The target is a NadR/Ttd14 AAA domain-containing protein from Myrnavirus, and the sequence shown may be just one domain of it.

Target sequence: MTLVKVALTGTHGVGKTFIVDNVAALALNEGWQVNIVYSPTRRVKKLGAAYGMKNNMDGDWHFQWHVMSQTQLRAWEAEEYLTEFSSAPDAPKLIIGDRCLWDPCAYTADLLHRIAATSIASADAHRRKNLLEDVYRLGHLTASTDTFWDRVFFKPHHPDHLTPDPDRLDDRDYQLAVEKRFEEILEGRDVGRLDIDRNVAVDELWKWISDQAS

The site combines a helical face, running from F18 to N29, with a strand from Q33 to I36 that leads into the loop bearing Y38. Other helices contribute E77, Y81 and L82 beside the strand, and R198 and N199 near F18. The binder is a nanobody (VHH) of 123 residues, numbered sequentially along the chain and not by an antibody scheme.

Starting design: QVQLQESGGGLVQAGSSLRLACAATGSGYIITVMGWYRQAPGKQRGMVAIILDSGDANYADSVKGRFTISRDNAKNTVYLQMNSLKPEDTATYYCHAVAYDPNLPVNLMTAYWGQGTQVTVSS

Predicted starting complex, target first:
């Protein structure tokens, strides 16, 4: 039985959801069973707001903590469901993640980078920074040792396009700042790199996935 | 649970236009993708155009510039405007949707298909 597990990582507005949804449709047309692990970011923002969690650009350390925890748990649940409750046990199976643990790591790193660029000398600000550093270290260690995904693919930005992302600010400077954190964090790691053209990226990713079934 | 109702096929001459429509009905599901696939006799079913709820669309190379897909999210209806039709576009066109049940703990994606509508383009 074939089970392929891939995740897309990268800054907001680069077309990850477009690629994920298109590849899922292609896989379904070829008879695959497909689970998509969508980013928990929107859900965490919504519930956080309802329960009074502070809202800033990528949230507080508390927000990043929830995103990290939910990201890994939802990936595990997707595999458990496909292996225990499959309606077509002989069909090839795909788990595709719209983000992975590298994503909250990069956004937390960007937040820390911004804090380092400002001179804030309050005890509260200092405690907040230390908590963000702790969340980053735990997330980075967890992502570095994670063996769940068969392959992680990085989607770079397109210089001429900014895809709207309802969960993030539509700001080219912000998009690029976060992408710089991704490039730094992923340097030297065995991560696939997708084409800047999201349509080419769909074809590249589907070819890689379908080659695992042969 | 998702049901797809197609309309708009027919027989036309080359160079003509047609507009296909497909309405999705059902409850308890979130539809992420809608679109059109086609199958000519003796060929595999292939993607023509798909569109996400954001309005982002993907087209097969053979129809780029001639076909336009659009989506009315309020009506869960997808449209395919087919211009400058060629005999090679002759096929059964199937409405397609990808959806999941948001009440499950996971996003198990399911493909739904219409019954197909014939488009025939004569020289």
């Amino acid at each position: 039985m074939t089970l392929v597990k891939v995740a897309l990582t990268g800054t907001h507005g680069v077309g990850k959801t477009f690629i994920v949804d298109n590849v899922a449709a292609l896989a379904l047309n070829e008879g695959w069973q497909v689970n998509i692990v969508y980013s928990p970011t929107r859900r965490v923002k919504k519930l956080g707001a309802a329960y009074g969690m502070k809202n800033n650009m990528d949230g507080d350390w508390h927000f990043q903590w929830h995103v990290m925890s939910q990201t890994q748990l939802r990936a595990w649940e997707a595999e458990e469901y496909l292996t225990e409750f499959s309606s077509a046990p002989d069909a090839p199976k795909l788990i595709i993640g719209d983000r992975c643990l590298w994503d909250p790591c990069a956004y937390t790193a960007d937040l820390l980078h911004r804090i380092a660029a400002t001179s804030i000398a309050s005890a509260d600000a200092h405690r907040r920074k230390n908590l963000l550093e702790d969340v980053y270290r735990l997330g980075h260690l967890t992502a570095s040792t994670d063996t769940f995904w068969d392959r992680v693919f990085f989607k770079p930005h397109h210089p001429d396009h900014l895809t709207p992302d309802p969960d993030r600010l539509d700001d080219r400077d912000y998009q690029l700042a976060v992408e710089k954190r991704f490039e730094e964090i992923l340097e030297g790691r065995d991560v696939g790199r997708l084409d800047i053209d999201r349509n080419v990226a769909v074809d590249e990713l589907w070819k890689w996935i379908s080659d695992q079934a042969s | 649970q998702v049901q797809l109702q197609e309309s708009g096929g027919g027989l036309v001459q080359a160079g003509s236009s047609l507009r296909l429509a497909c309405a999705a009905t059902g409850s308890g599901y979130i539809i992420t993708v809608m679109g059109w696939y086609r199958q000519a006799p003796g060929k595999q079913r292939g993607m023509v155009a798909i569109i996400l709820d954001s309005g982002d669309a993907n087209y097969a190379d053979s129809v780029k510039g001639r076909f336009t897909i659009s989506r009315d999210n309020a009506k869960n209806t997808v449209y395919l405007q087919m211009n400058s039709l060629k005999p090679e576009d002759t096929a059964t066109y199937y409405c397609h949707a990808v959806a999941y049940d948001p009440n499950l703990p996971v996003n198990l994606m399911t493909a739904y298909w219409g019954q197909g509508t014939q488009v025939t383009v004569s020289s």

At the start, the binder's CDR1, CDR2 and parts of its framework meet the helical face, while CDR3 extends along the strand. Each trial makes one edit to the working design, the best found so far. All structures and binding effects described here come from computation, not from measurement.

## Trial 1: N107Y

With N107Y in CDR3, predicted binding to the target drops sharply. The binder's N107 holds target I36 through two kinds of hydrogen bond, one between the backbones and one from its side chain to the I36 backbone, and it also rests against target Y38. Tyrosine keeps the backbone pairing and the Y38 contact but loses the side-chain bond. That loss probably matters, and a new contact between binder L108 and target Y81 does not offset it.

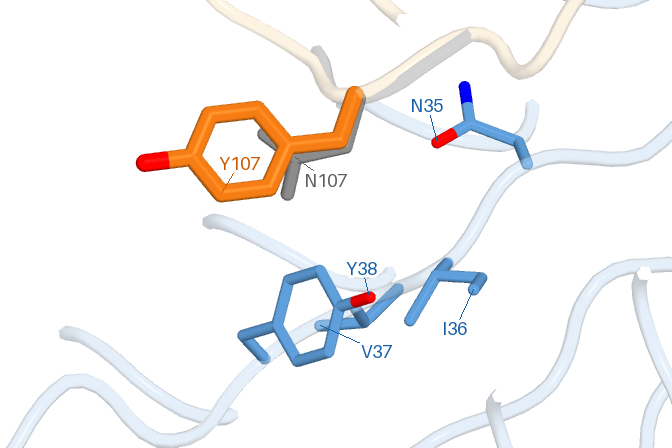
N107Y is shown near target I36 and Y38, with the old side chain in gray, the new one in orange and target residues in blue. In every panel, a dashed line is a polar contact in that particular model; the discussion ignores those that don't recur across predictions.

## Trial 2: L104E

For the L104E variant, computed affinity falls far below that of the working design. L104, in CDR3, only grazes target Y81, and glutamate makes no lasting contact, although binder L108 now leans on Y81. So small a change in contacts hardly explains the result. The charge may be unwelcome here, or the loop's shape may depend on leucine.

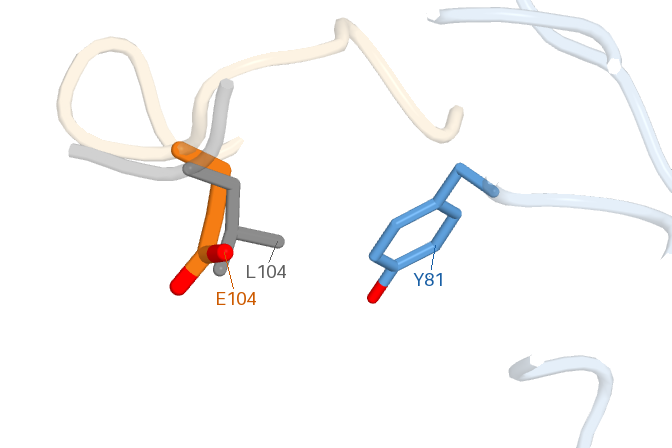
L104E is shown with target Y81.

## Trial 3: N107P

Carrying N107P, the binder is predicted to interact much more weakly than the working design, and it settles into no reliable bound position. Proline has neither a backbone NH nor a side-chain amide, so it is likely a poor substitute for a residue that hydrogen-bonds to target I36.

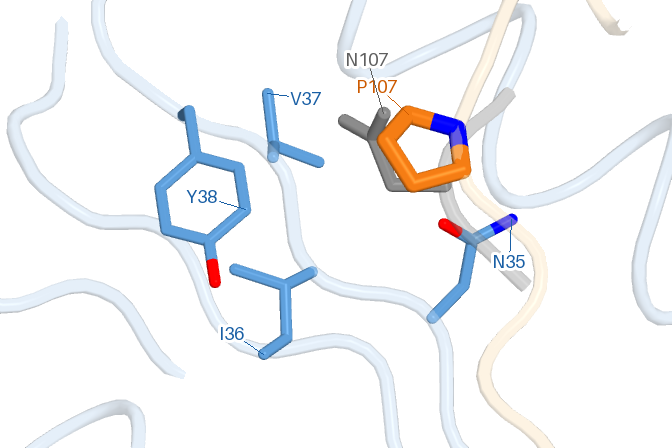
N107P is shown with target N35, I36, V37 and Y38.

## Trial 4: L108F

If L108F is introduced into CDR3, binding is expected to improve. Leucine only brushes target V34, N35, Y81 and L82, whereas phenylalanine lies against Q33, N35, Y81 and L82, spanning strand and helix. A flat ring plausibly suits this surface, but the comparison cannot separate the benefit of adding it from that of removing leucine. L108F is carried forward in the working design.

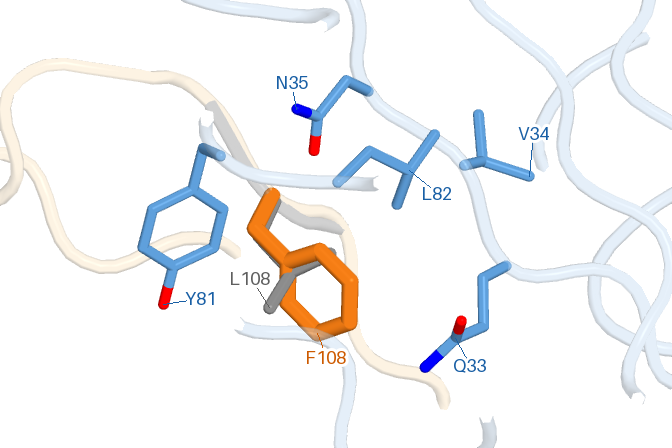
L108F is shown among target Q33, V34, N35, Y81 and L82.

## Trial 5: M109V

M109V is predicted to make the nanobody a far looser binder. Like methionine, valine at this CDR3 position pairs its backbone with target V34 and touches V34 and I36, and it adds L28. Elsewhere, binder Y100 leaves target Y38, and binder V106 takes over from F108 in touching target N35. The short, branched side chain may seat the loop less well than flexible methionine does.

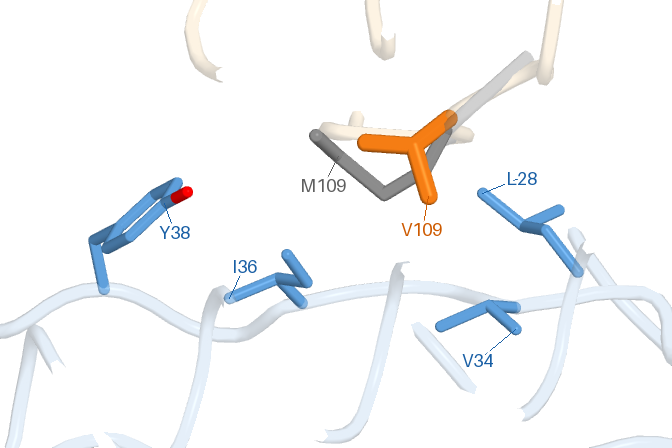
M109V is shown with target L28, V34, I36 and Y38.

## Trial 6: N107L

The computed ranking places N107L far below the working design, with no dependable bound arrangement. Leucine is close to asparagine in size and shape, but its side chain cannot hydrogen-bond to the backbone of target I36. This suggests that filling the space is not enough at binder position 107.

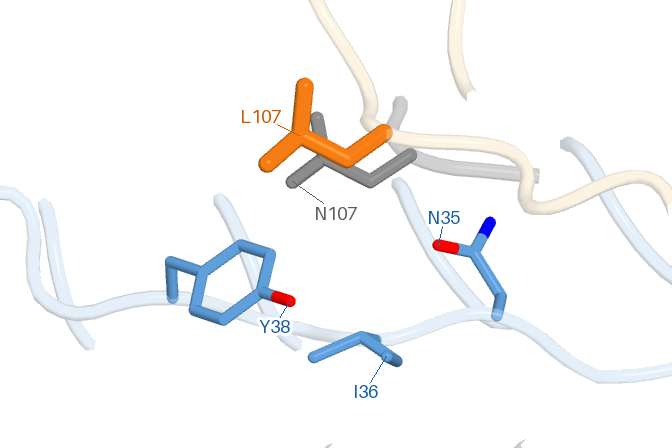
N107L is shown with target N35, I36 and Y38.

## Trial 7: L104F

With L104F, modelled binding drops. Phenylalanine turns leucine's glancing contact with target Y81 into real packing, so the contacts do not account for the decline. Both a charged and an aromatic replacement fare worse than leucine, which may mean that binder position 104 matters mainly for the shape of CDR3.

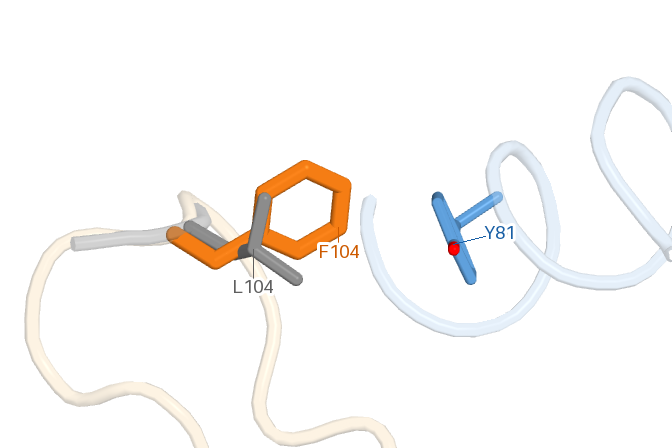
L104F is shown with target Y81.

## Trial 8: N107S

For the N107S variant, predicted affinity falls, though less steeply than with the other replacements here. Serine preserves the backbone pairing with target I36 and the contact with Y38, and binder R45 gains a hydrogen bond to target N29. The side-chain bond to I36 is again missing. A small polar residue seems to be less disruptive, but is probably too short to stand in for asparagine.

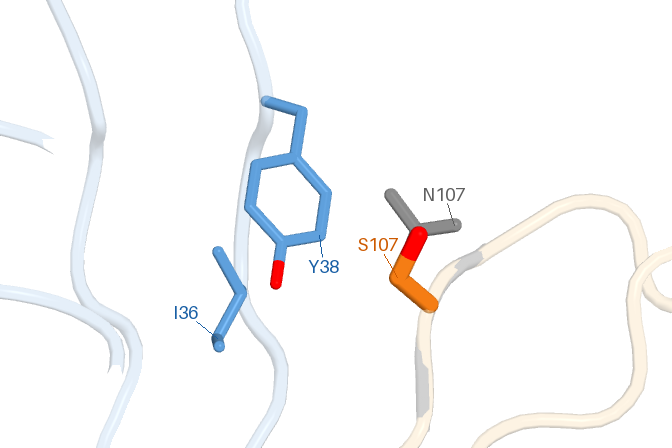
N107S is shown with target I36 and Y38.

## Trial 9: T32G

Carrying T32G, the binder has a much weaker predicted interaction, and no bound position emerges with confidence. T32, in CDR1, lies only at the fringe of target D21 and Y38, so lost contacts explain little. Threonine's branched side chain may help hold the loop in shape, where glycine would leave it freer to move.

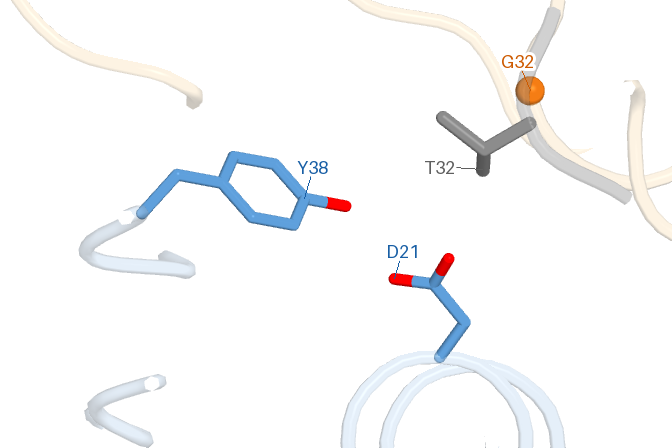
T32G is shown with target D21 and Y38.

## Trial 10: Y100E

If Y100E is introduced, binding is expected to weaken greatly, and the modelled placement on the target becomes uncertain. The binder's Y100, in CDR3, rests against target Y38. Glutamate trades that aromatic surface for a negative charge, and either the charge or a loss of support within the loop could be responsible.

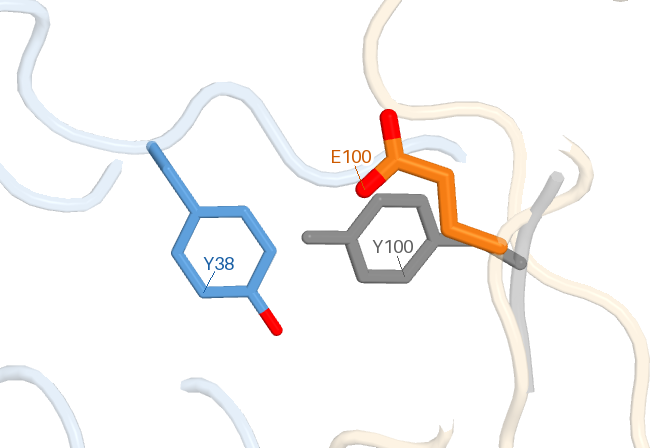
Y100E is shown with target Y38.

## Trial 11: I50T

I50T is predicted to make the nanobody a tighter binder. In CDR2, isoleucine merely presses against the polar target residue N22, whereas threonine hydrogen-bonds to it, a likely better match for an amide. The interface also adjusts elsewhere. Binder R45 bonds to target N29 and binder H96 meets target A25, while binder N58 gives up its bond to N22 and binder Y100 leaves target Y38. I50T joins L108F in the working design.

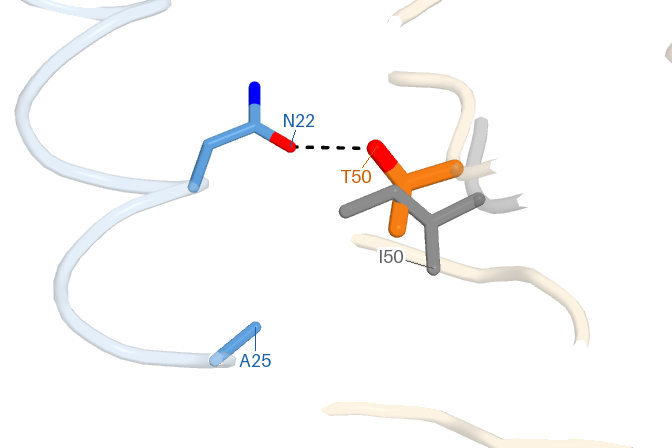
I50T is shown with target N22 and A25.

## Trial 12: F108Y

The computed ranking puts F108Y about level with the working design. Tyrosine still lies against target N35, Y81 and L82, reaches F85 and hydrogen-bonds to Q33. However, this position's backbone bond to target N35 disappears, as does the side-chain bond from binder N107 to target I36. Gains and losses may cancel, and F108 stays.

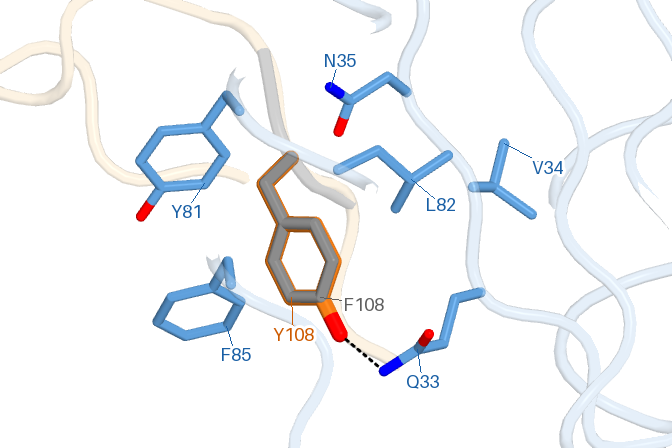
F108Y is shown among target Q33, N35, Y81, L82 and F85.

## Trial 13: F108A

With F108A, predicted binding holds roughly steady. Of phenylalanine's contacts with target Q33, N35, Y81 and L82, alanine keeps only Y81. The ring's broad packing therefore seems dispensable, at least with T50 in the binder, and the earlier gain from L108F may partly reflect a poor fit of leucine. The working design retains F108.

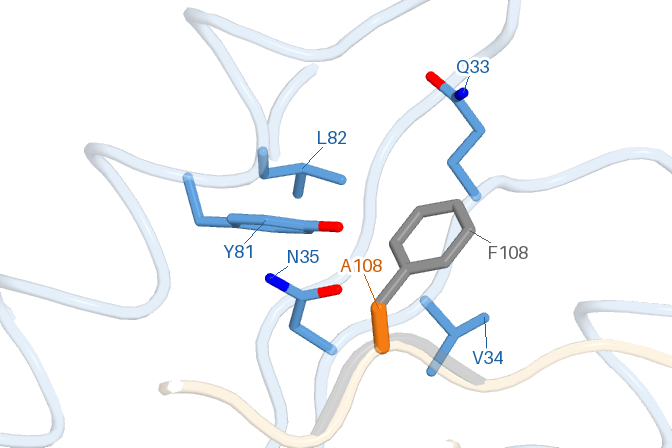
F108A is shown among target Q33, V34, N35, Y81 and L82.

## Trial 14: D56I

For the D56I variant, computed affinity falls steeply, and no trustworthy bound arrangement is found. The binder's D56, in CDR2, touches target F18 and forms a salt bridge with R198. Isoleucine could offer F18 a nonpolar surface but cannot balance the arginine's charge, so losing the ion pair is the likely cause.

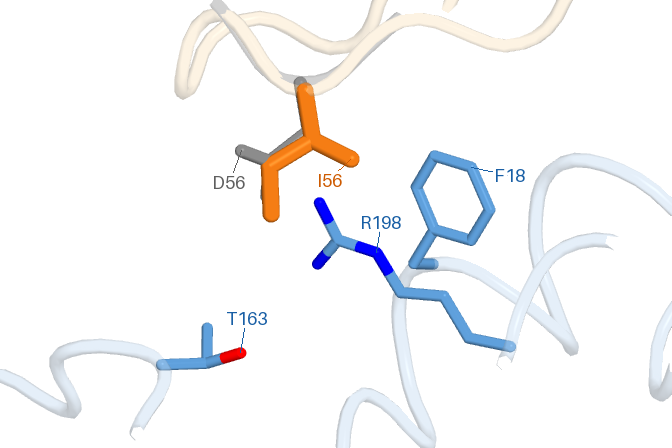
D56I is shown with target F18, T163 and R198, the variant being overlaid on the earlier design's pose.

## Trial 15: V106Y

Carrying V106Y, the binder is predicted to hold the target more weakly than the working design does. Valine, in CDR3, fits against both E77 and Y81 on the target helix, while tyrosine touches only Y81. The larger side chain may be unable to settle into the space that valine occupies.

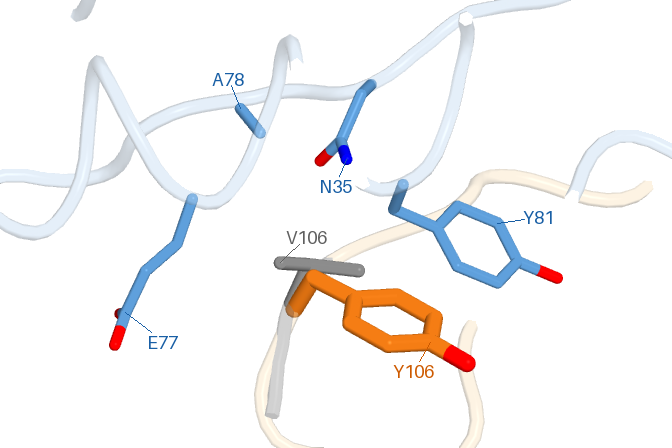
V106Y is shown with target N35, E77, A78 and Y81.

## Trial 16: N107P

If N107P is introduced again, now into the design with I50T+L108F, binding is expected to weaken severely. Proline loses the hydrogen bonds to target I36 and only skims V34, N35 and I36. Binder F108 picks up target F85 but loses its backbone bond to N35, which suggests that the disruption spreads along the strand.

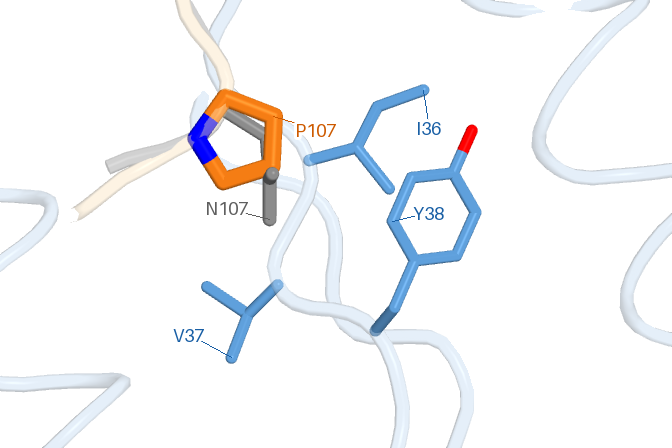
N107P is shown with target I36, V37 and Y38.

## Trial 17: V106G

V106G is predicted to give a much looser binder. Glycine forms a backbone bond to target N35 but gives up valine's packing on E77 and Y81. Binder Y100 and P105 gain contacts with target Y38 and Y81, respectively, while binder R45, N107 and F108 each lose a hydrogen bond. Together with V106Y, this suggests that a compact nonpolar side chain helps position the loop.

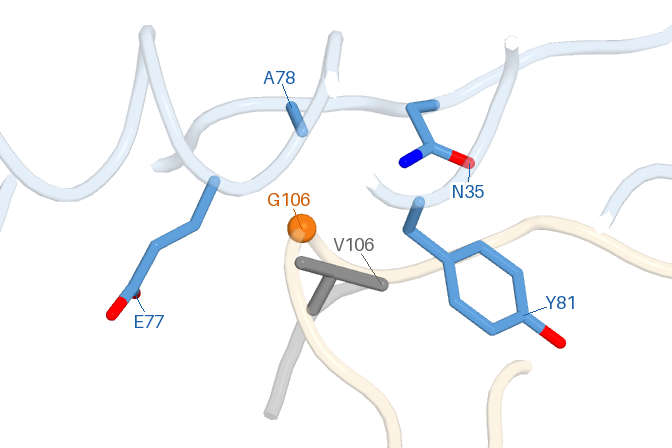
V106G is shown with target N35, E77, A78 and Y81.

## Trial 18: T32D

The computed ranking places T32D below the working design. Where threonine makes only faint contacts, aspartate hydrogen-bonds to target Y38 but brings a negative charge close to target D21. Binder R45 and N107 also lose hydrogen bonds to target N29 and I36, respectively. Repulsion may contribute, although the result with glycine suggests that threonine has a structural role of its own.

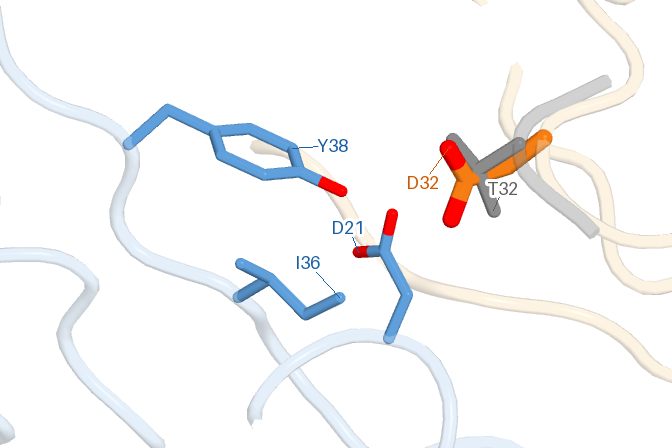
T32D is shown with target D21, I36 and Y38.

## The final design

The best design carries I50T+L108F. Its predicted binding is far better than that of the starting design, and its interface is modelled with confidence.

Final sequence: QVQLQESGGGLVQAGSSLRLACAATGSGYIITVMGWYRQAPGKQRGMVATILDSGDANYADSVKGRFTISRDNAKNTVYLQMNSLKPEDTATYYCHAVAYDPNLPVNFMTAYWGQGTQVTVSS

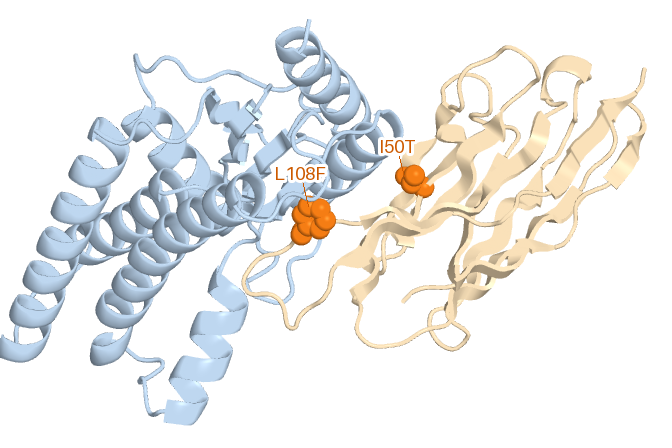
The whole final complex is shown with the target in pale blue, the binder in pale orange and the side chains that differ from the start as orange spheres.

## What this target wants

Along the target strand, the predictions favor a CDR3 that pairs backbone to backbone with V34 and I36. Binder position 107 does best with asparagine, whose side chain also reaches the I36 backbone, and position 109 prefers methionine to valine. Compact valine suits position 106, against target E77 and Y81. Position 108 is permissive: phenylalanine outperforms leucine, and tyrosine or alanine serves about as well as phenylalanine.

On the helical face, the predictions favor threonine at binder position 50 to hydrogen-bond with target N22, and aspartate at 56 to pair with target R198. Binder V33, L52, N58, H96, V98 and A111 cover target F18, D21, A25 and L28, while framework residues Y37, R45 and W113 meet target N29, though none of these is tested by an edit.

The predictions argue against replacing binder N107, especially with proline or a bulky residue, against glycine at 32 or 106, and against acidic side chains at 32, 100 or 104. Binder T32, Y100 and L104 appear worth keeping despite their sparse contacts, and added contact, as with phenylalanine at 104, does not by itself improve predicted binding.